# Nanobody design against the DNA-binding protein G5P of Pseudomonas phage Pf3

Target sequence: MNIQITFTDSVRQGTSAKGNPYTFQEGFLHLEDKPFPLQCQFFVESVIPAGSYQVPYRINVNNGRPELAFDFKAMKRA

Starting nanobody, numbered sequentially: EVQLVESGGGLVQPGGSLRLSCAASGGTSSSDMMGWFRQAPGKEREFVAAIIVRNGLTAYADSVKGRFTISADNSKNTAYLQMNSLKPEDTAVYYCAKKSRSGRIDWGQGTLVTVSS

The predicted pose of the binder on its target:
């Protein structure tokens, strides 16, 4: 399943106390039944160039809770 | 009651430019986003551009990216769409929309843009 995400250049990066890098990047999630895209924060492994992408995703269930798992390594420019 | 008034539409040759304006008035709810949408004859309304009022972040449809620029003047409750390098496929009725923080969406009546030689 694919969904369109538009990433912006708004990024927050840092290093955890254990020395692990982290990146939060702002994006917009495009849904077919919503006229406006939805503002979201995405945890990403590295800064994604600003732009629109078709992002593969799966729905996982962890401890009885549904979660989205995005595959940013397999995404393609939209 | 919220009212949105679009202006700036018209006839332009391919490669030309237009600037659309959308003035919002009335209502008491704060805006979350302002945006532009368009509907070409025989087609469904499609997203063009949006801006988050609080921080100025923008999103664009891929078909207009690099040619159109959305901006806002929050002191005037107005959004703008600068349209450059216009193509015949940009011909449509352009609608302004405002999304409140409650999620309510208010729509303008539209302004016609025709790109034709």
């Amino acid at each position: 399943m694919n969904i369109q995400i538009t990433f912006t250049d708004s990024v927050r990066q840092g290093t955890s106390a254990k020395g692990n890098p982290y990146t939060f990047q702002e994006g917009f999630l495009h849904l077919e039944d919503k006229p406006f895209p939805l503002q979201c924060q995405f945890f990403v492994e590295s800064v994604i160039p600003a732009g629109s992408y078709q992002v593969p995703y799966r729905i996982n269930v962890n401890n009885g809770r549904p979660e989205l798992a995005f595959d940013f390594k397999a995404m393609k420019r939209a | 009651e919220v009212q949105l008034v679009e202006s700036g539409g018209g006839l332009v040759q391919p490669g030309g430019s237009l600037r659309l304006s959308c003035a919002a008035s009335g209502g008491t709810s704060s805006s979350d986003m302002m945006g532009w949408f368009r509907q070409a004859p025989g087609k469904e309304r499609e997203f063009v551009a949006a801006i988050i009022v609080r921080n100025g972040l923008t999103a664009y449809a891929d078909s207009v990216k690099g040619r159109f620029t959305i901006s806002a003047d929050n002191s005037k409750n107005t959004a703008y769409l600068q349209m450059n390098s216009l193509k015949p496929e940009d011909t449509a009725v352009y609608y302004c929309a405002k999304k409140s923080r409650s999620g309510r969406i208010d729509w303008g009546q539209g302004t016609l843009v025709t790109v034709s030689s």

All structures and binding outcomes here were computed, not measured.

## 1. G35D, R54Y, K99F

Changing one residue in each binding loop (CDR) with G35D, R54Y and K99F gave a poorer predicted binder. Neither this mutant nor the starting design had a reliable pose, so contacts could not explain the difference. The starting design remained the template.

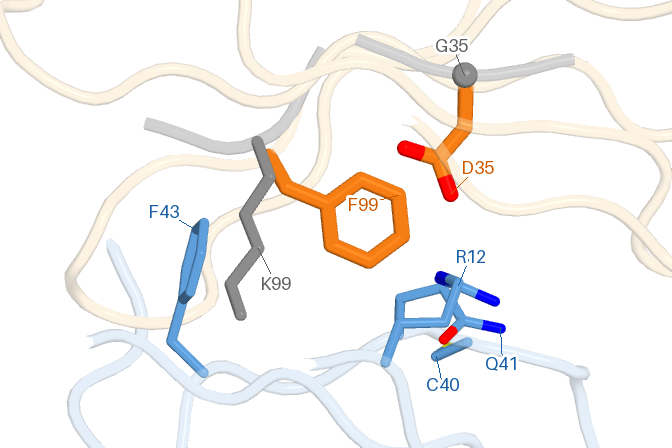
K99F and G35D near target Arg12, Gln41 and Phe43, with old side chains gray, new ones orange and target residues blue. Each close-up shows one of several predicted models, with close polar atoms joined by dashes; the description keeps to bonds found in a majority of the models.

## 2. I52W, N55S, L57W

The CDR2 changes I52W, N55S and L57W were together predicted to be damaging. Two bulky tryptophans entered the loop, but the mutant still found no convincing placement.

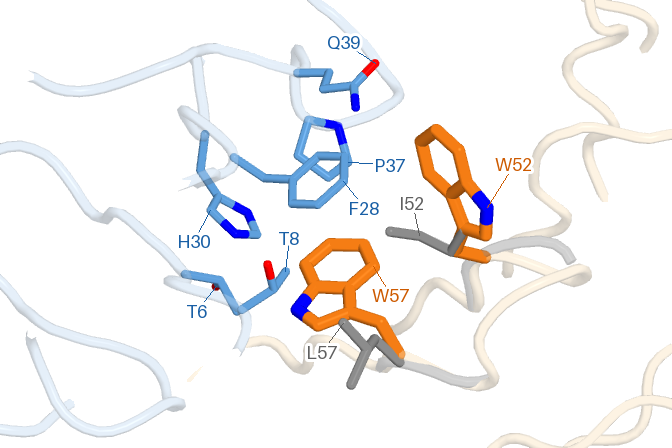
L57W and I52W near target Thr6, Phe28 and His30.

## 3. R54V, L57P, I105P

With R54V and L57P in CDR2 and I105P in CDR3, the modelled interface deteriorated. Proline restricts the backbone and may have strained these loops, although the pose was too uncertain to tell.

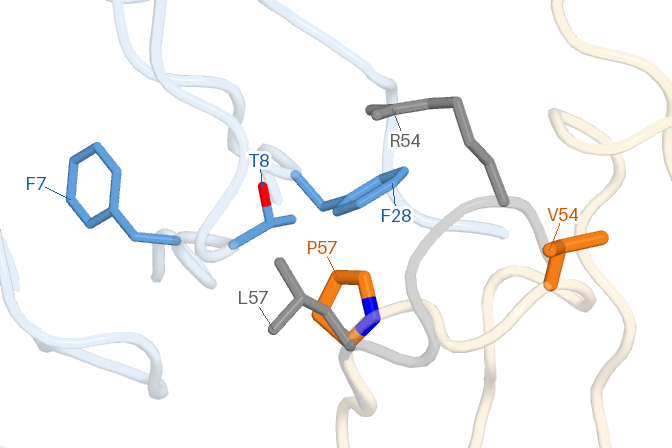
L57P and R54V near target Phe7, Thr8 and Phe28.

## 4. N55Y, L57Q, T58F, K99T

The mutant combining N55Y, L57Q and T58F in CDR2 with K99T in CDR3 was a poorer predicted binder. Its placement remained unresolved, and no single change could be blamed.

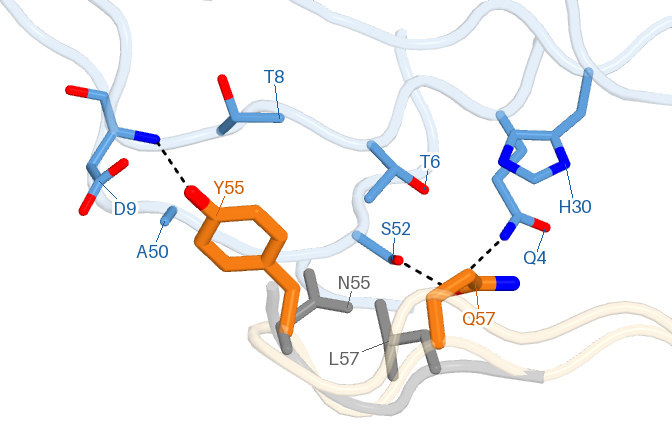
L57Q and N55Y near target Thr6, Thr8 and His30.

## 5. G35L

G35L, in CDR1, was predicted to be damaging. Leucine may have been too large for a site that had held glycine, but there were no dependable contacts to check.

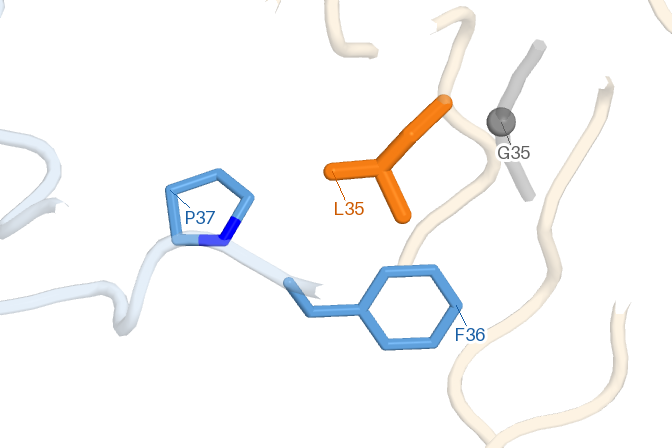
G35L near target Phe36 and Pro37.

## 6. I105V

I105V left predicted binding about the same. Shortening this CDR3 side chain by one carbon produced no reliable pose, and the template was kept.

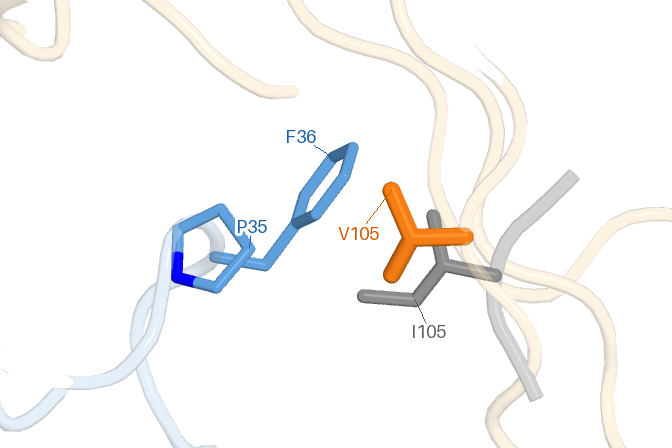
I105V near target Pro35 and Phe36.

## 7. A97M

A97M, at the base of CDR3, gave a poorer predicted binder. The long methionine did not settle the pose, leaving the loss unexplained.

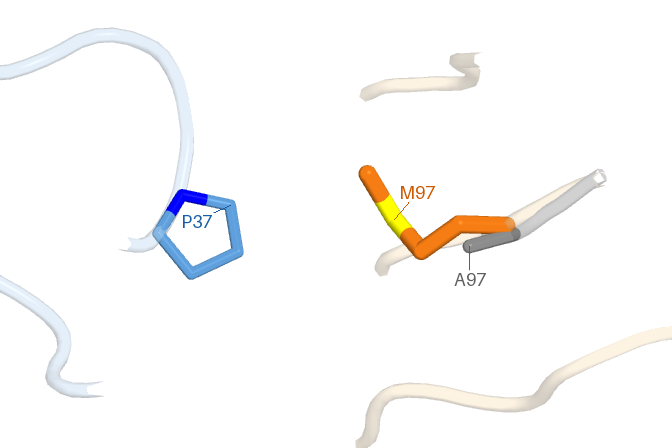
A97M near target Pro37.

## 8. A50V

A50V, in CDR2, improved the modelled interface and became the template. A credible pose now emerged, with the binder's Val50 against target Phe36 and Pro37. Valine's additional methyl groups probably gave these nonpolar rings a better surface to rest on.

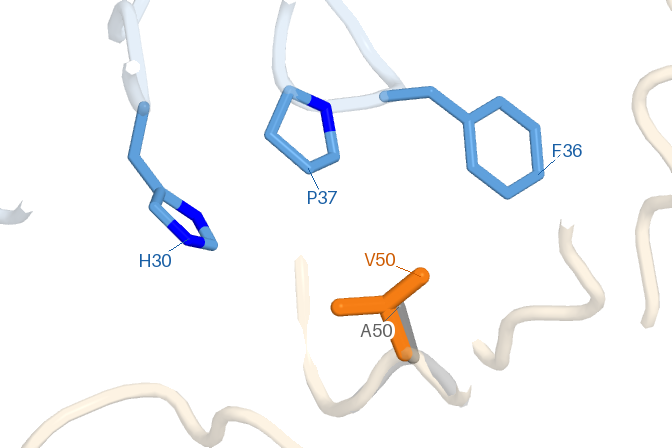
A50V near target His30, Phe36 and Pro37.

## 9. G35S

G35S was predicted to be tolerated, without benefit, and was not kept. The binder's Gly35 had only grazed target Phe36, whereas serine packed against it. However, the binder's framework Phe37 lost its contact with that ring, so gain and loss may have cancelled.

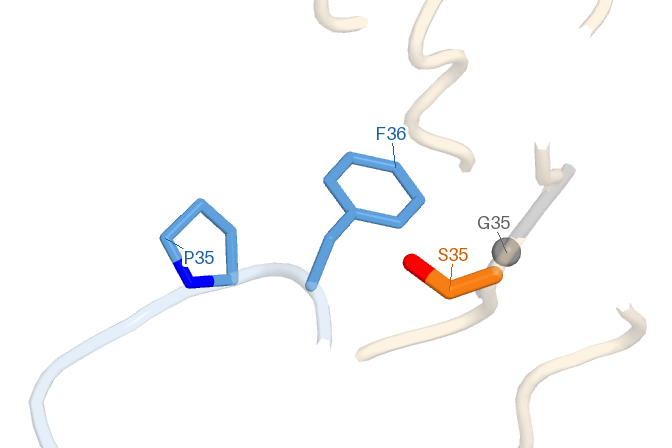
G35S near target Pro35 and Phe36.

## 10. A59H

The modelled interface deteriorated with A59H in CDR2. The binder's Ala59 had lightly touched target Gln4, Thr6, His30 and Ser52. With histidine the pose became unreliable, perhaps because the ring had too little room.

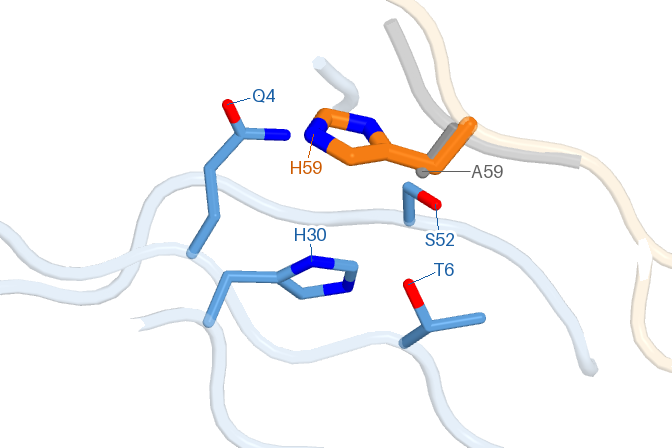
A59H near target Gln4, Thr6, His30 and Ser52.

## 11. G35D, R54K, N55L, A97T

G35D, R54K, N55L and A97T together made a far poorer predicted binder. In the template, Gly35 and Ala97 lay by target Phe36, Arg54 formed a salt bridge with target Glu26, and Asn55 brushed target Thr8. The mutant had no dependable pose. Charged or polar groups beside the aromatic ring were one possible cause.

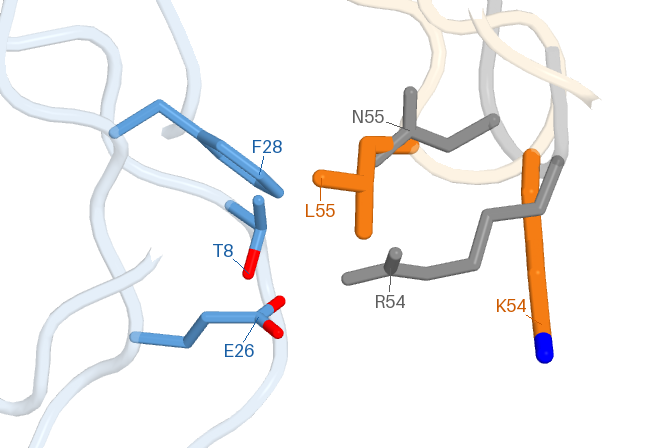
R54K and N55L overlaid on the template's pose, near target Thr8, Glu26 and Phe28.

## 12. V50Q, R54W, L57I, I105V

The combination of V50Q, R54W, L57I and I105V was predicted to be severely damaging, and the pose was lost. It removed the Arg54 salt bridge and altered the binder's Leu57, which had rested on target Thr6, Thr8 and Ala50, and Ile105, which had met target Phe36. Replacing the helpful Val50 with polar glutamine was a plausible, though unisolated, cause.

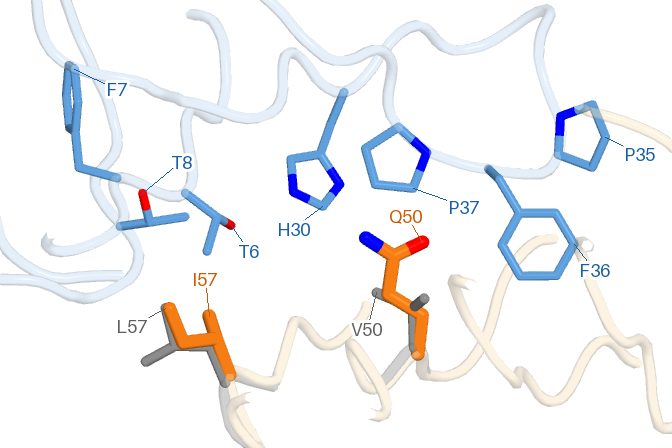
L57I and V50Q overlaid on the template's pose, near target Thr8, Phe36 and Pro37.

## 13. G35A, I52V, L57Q, K98R

G35A, I52V, L57Q and K98R yielded a poorer predicted binder with an uncertain placement. The binder's Gly35 and Lys98 had only skimmed target Phe36, but Ile52 had packed against target Phe28, and Leu57 against target Thr6, Thr8 and Ala50. Thinning this nonpolar packing may have contributed.

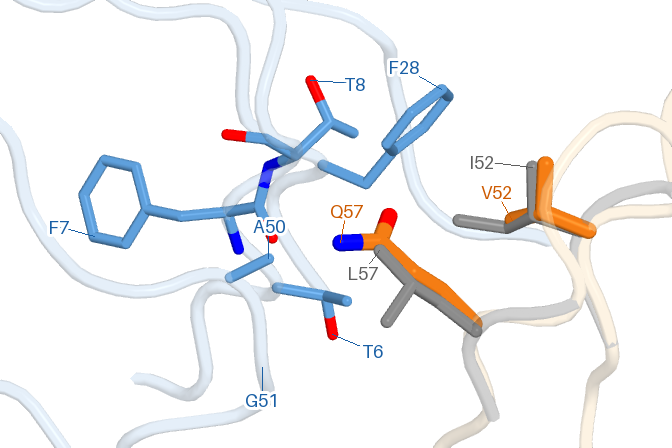
L57Q and I52V overlaid on the template's pose, near target Thr6, Thr8 and Phe28.

## 14. N55D

N55D, in CDR2, was predicted to be advantageous and was carried forward. The binder's Asn55 had grazed target Thr8, while aspartate lay near target Glu26. Like charges normally repel, so the contacts did not account for the gain.

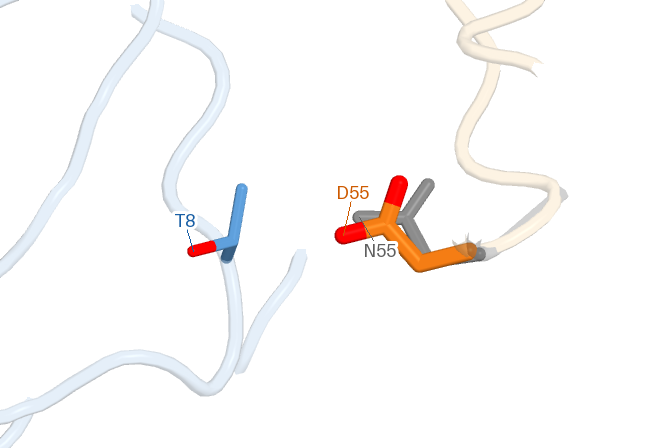
N55D near target Thr8.

## 15. I52N, K99E, I105V

The modelled interface improved with I52N, K99E and I105V, and this mutant became the template. The pose shifted. Binder residue 52 exchanged packing on target Phe28 for a hydrogen bond to target Gln39, which also bonded to the binder's Asp55. Glu99 stayed against target Phe36, as lysine had, and Val105 reached target Pro35 as well as Phe36.

The binder's Phe47 gained target His30, and Val50 gained target Phe28. Lost were the Arg54 salt bridge and the contacts of binder Met33 with target Pro37 and binder Leu57 with target Thr6. Satisfying the Gln39 amide may have helped offset these losses, but no change was isolated.

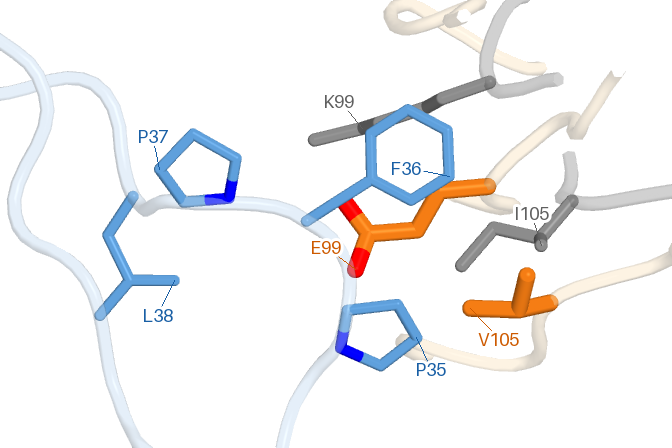
I105V and K99E near target Pro35, Phe36 and Pro37.

## 16. N52I, R54V, V105I

N52I, R54V and V105I gave a much poorer predicted binder. The binder's Ile52 packed on target Phe28 and Gln39, but the hydrogen bonds to Gln39 from positions 52 and 55 both vanished. Binder Met33 lost target Phe28, and target Pro37 met binder Phe47 instead of Val50. Position 54 made no lasting contact either way, and position 105 kept its partners, so the missing hydrogen bonds seemed the likeliest cause.

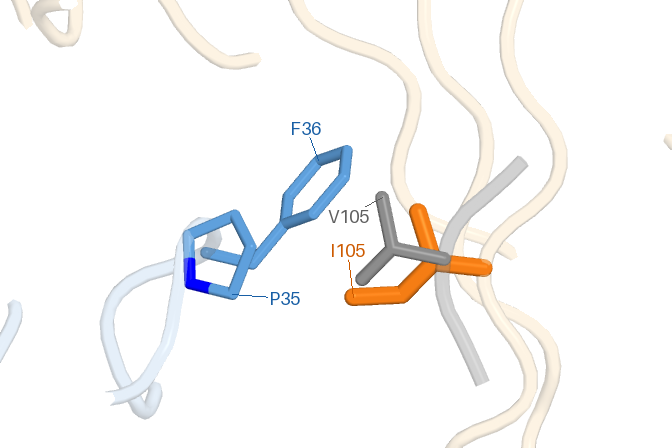
V105I near target Pro35 and Phe36.

## 17. L57I

L57I produced a better predicted binder and joined the template. Leucine had touched target Thr8, Glu26, Phe28 and Gln39. Isoleucine kept Glu26 and Phe28, while the binder's Asn52 now also packed against Gln39. Branching nearer the backbone may have let this polar pair fit more closely. The same change had appeared in mutant 12, but with different partners and before the pose shifted.

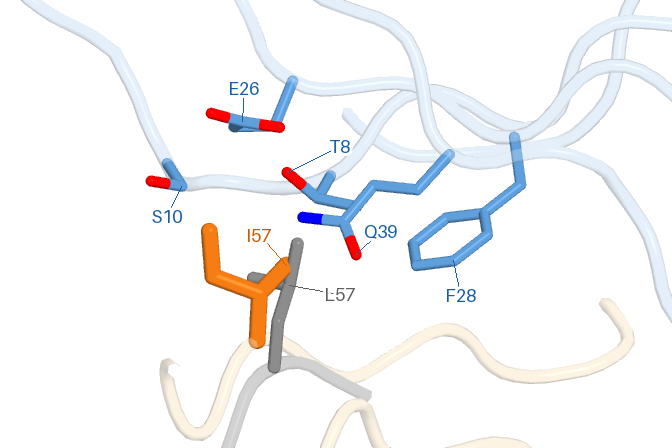
L57I near target Glu26, Phe28 and Gln39.

## 18. T28I, M33F, T58S, R101S

T28I and M33F in CDR1, T58S in CDR2 and R101S in CDR3 were jointly predicted to be advantageous, and were kept. The binder's Phe33 retained methionine's contacts with target Phe28 and Phe36 and added target Gln39. Binder positions 28 and 101 had no stable contacts before or after, and 58 still only brushed target Thr8 and Phe28.

Target Pro37 passed from binder Val50 to Phe47, and binder Ile57 traded target Phe28 for Thr8. An aromatic ring meeting two target phenylalanines plausibly helped, although M33F was never tested alone.

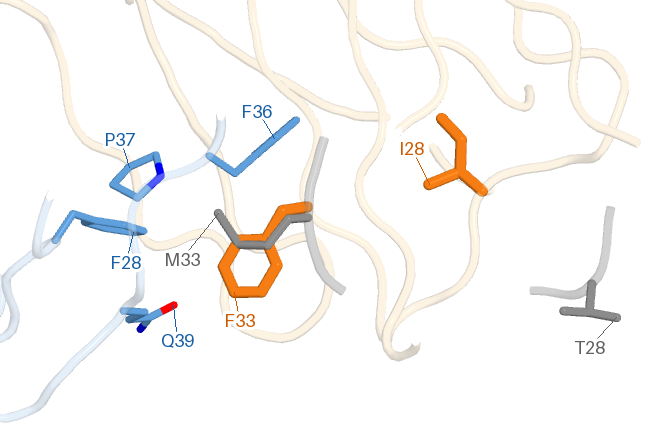
M33F and T28I, with target Phe28, Phe36, Pro37 and Gln39.

## The best design

Mutant 18 was the best overall, a far better predicted binder than the start, with a confidently modelled interface. It carried T28I, M33F, A50V, I52N, N55D, L57I, T58S, K99E, R101S and I105V.

Final sequence: EVQLVESGGGLVQPGGSLRLSCAASGGISSSDFMGWFRQAPGKEREFVAVINVRDGISAYADSVKGRFTISADNSKNTAYLQMNSLKPEDTAVYYCAKESSSGRVDWGQGTLVTVSS

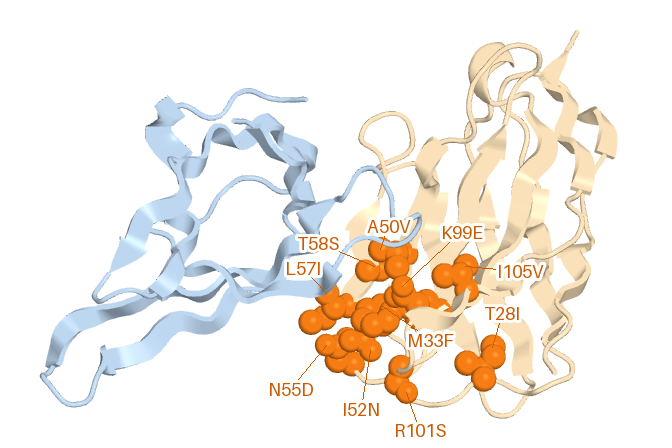
The final complex, with the target pale blue, the binder pale orange and side chains differing from the start as orange spheres.

## What the target wants from a binder

The predictions favored a mostly nonpolar surface around the target's Pro35, Phe36 and Pro37 loop and its strand residue Phe28. On the binder, this meant compact side chains at Val50, Ala59, Ala97 and Val105, and aromatic ones at Phe33 and framework Phe37, Phe47 and Trp107. Glu99 also lay against target Phe36, with no evident role for its charge.

Beside this patch, the models favored short hydrogen-bonding partners for target Gln39, namely binder Asn52 and Asp55, with branched Ile57 against target Thr8, Ser10 and Glu26. In the framework, Asp62 formed a salt bridge with target Arg77 and a hydrogen bond to the backbone of target Ser52, and Lys65 rested on target Ala50. Neither position was varied.

The predictions disfavored larger side chains at binder positions 35 (leucine), 59 (histidine) and 97 (methionine). Evidence from combined changes also argued, less firmly, against a polar residue at 50, or a nonpolar one at 52 once the hydrogen bonds to target Gln39 had formed.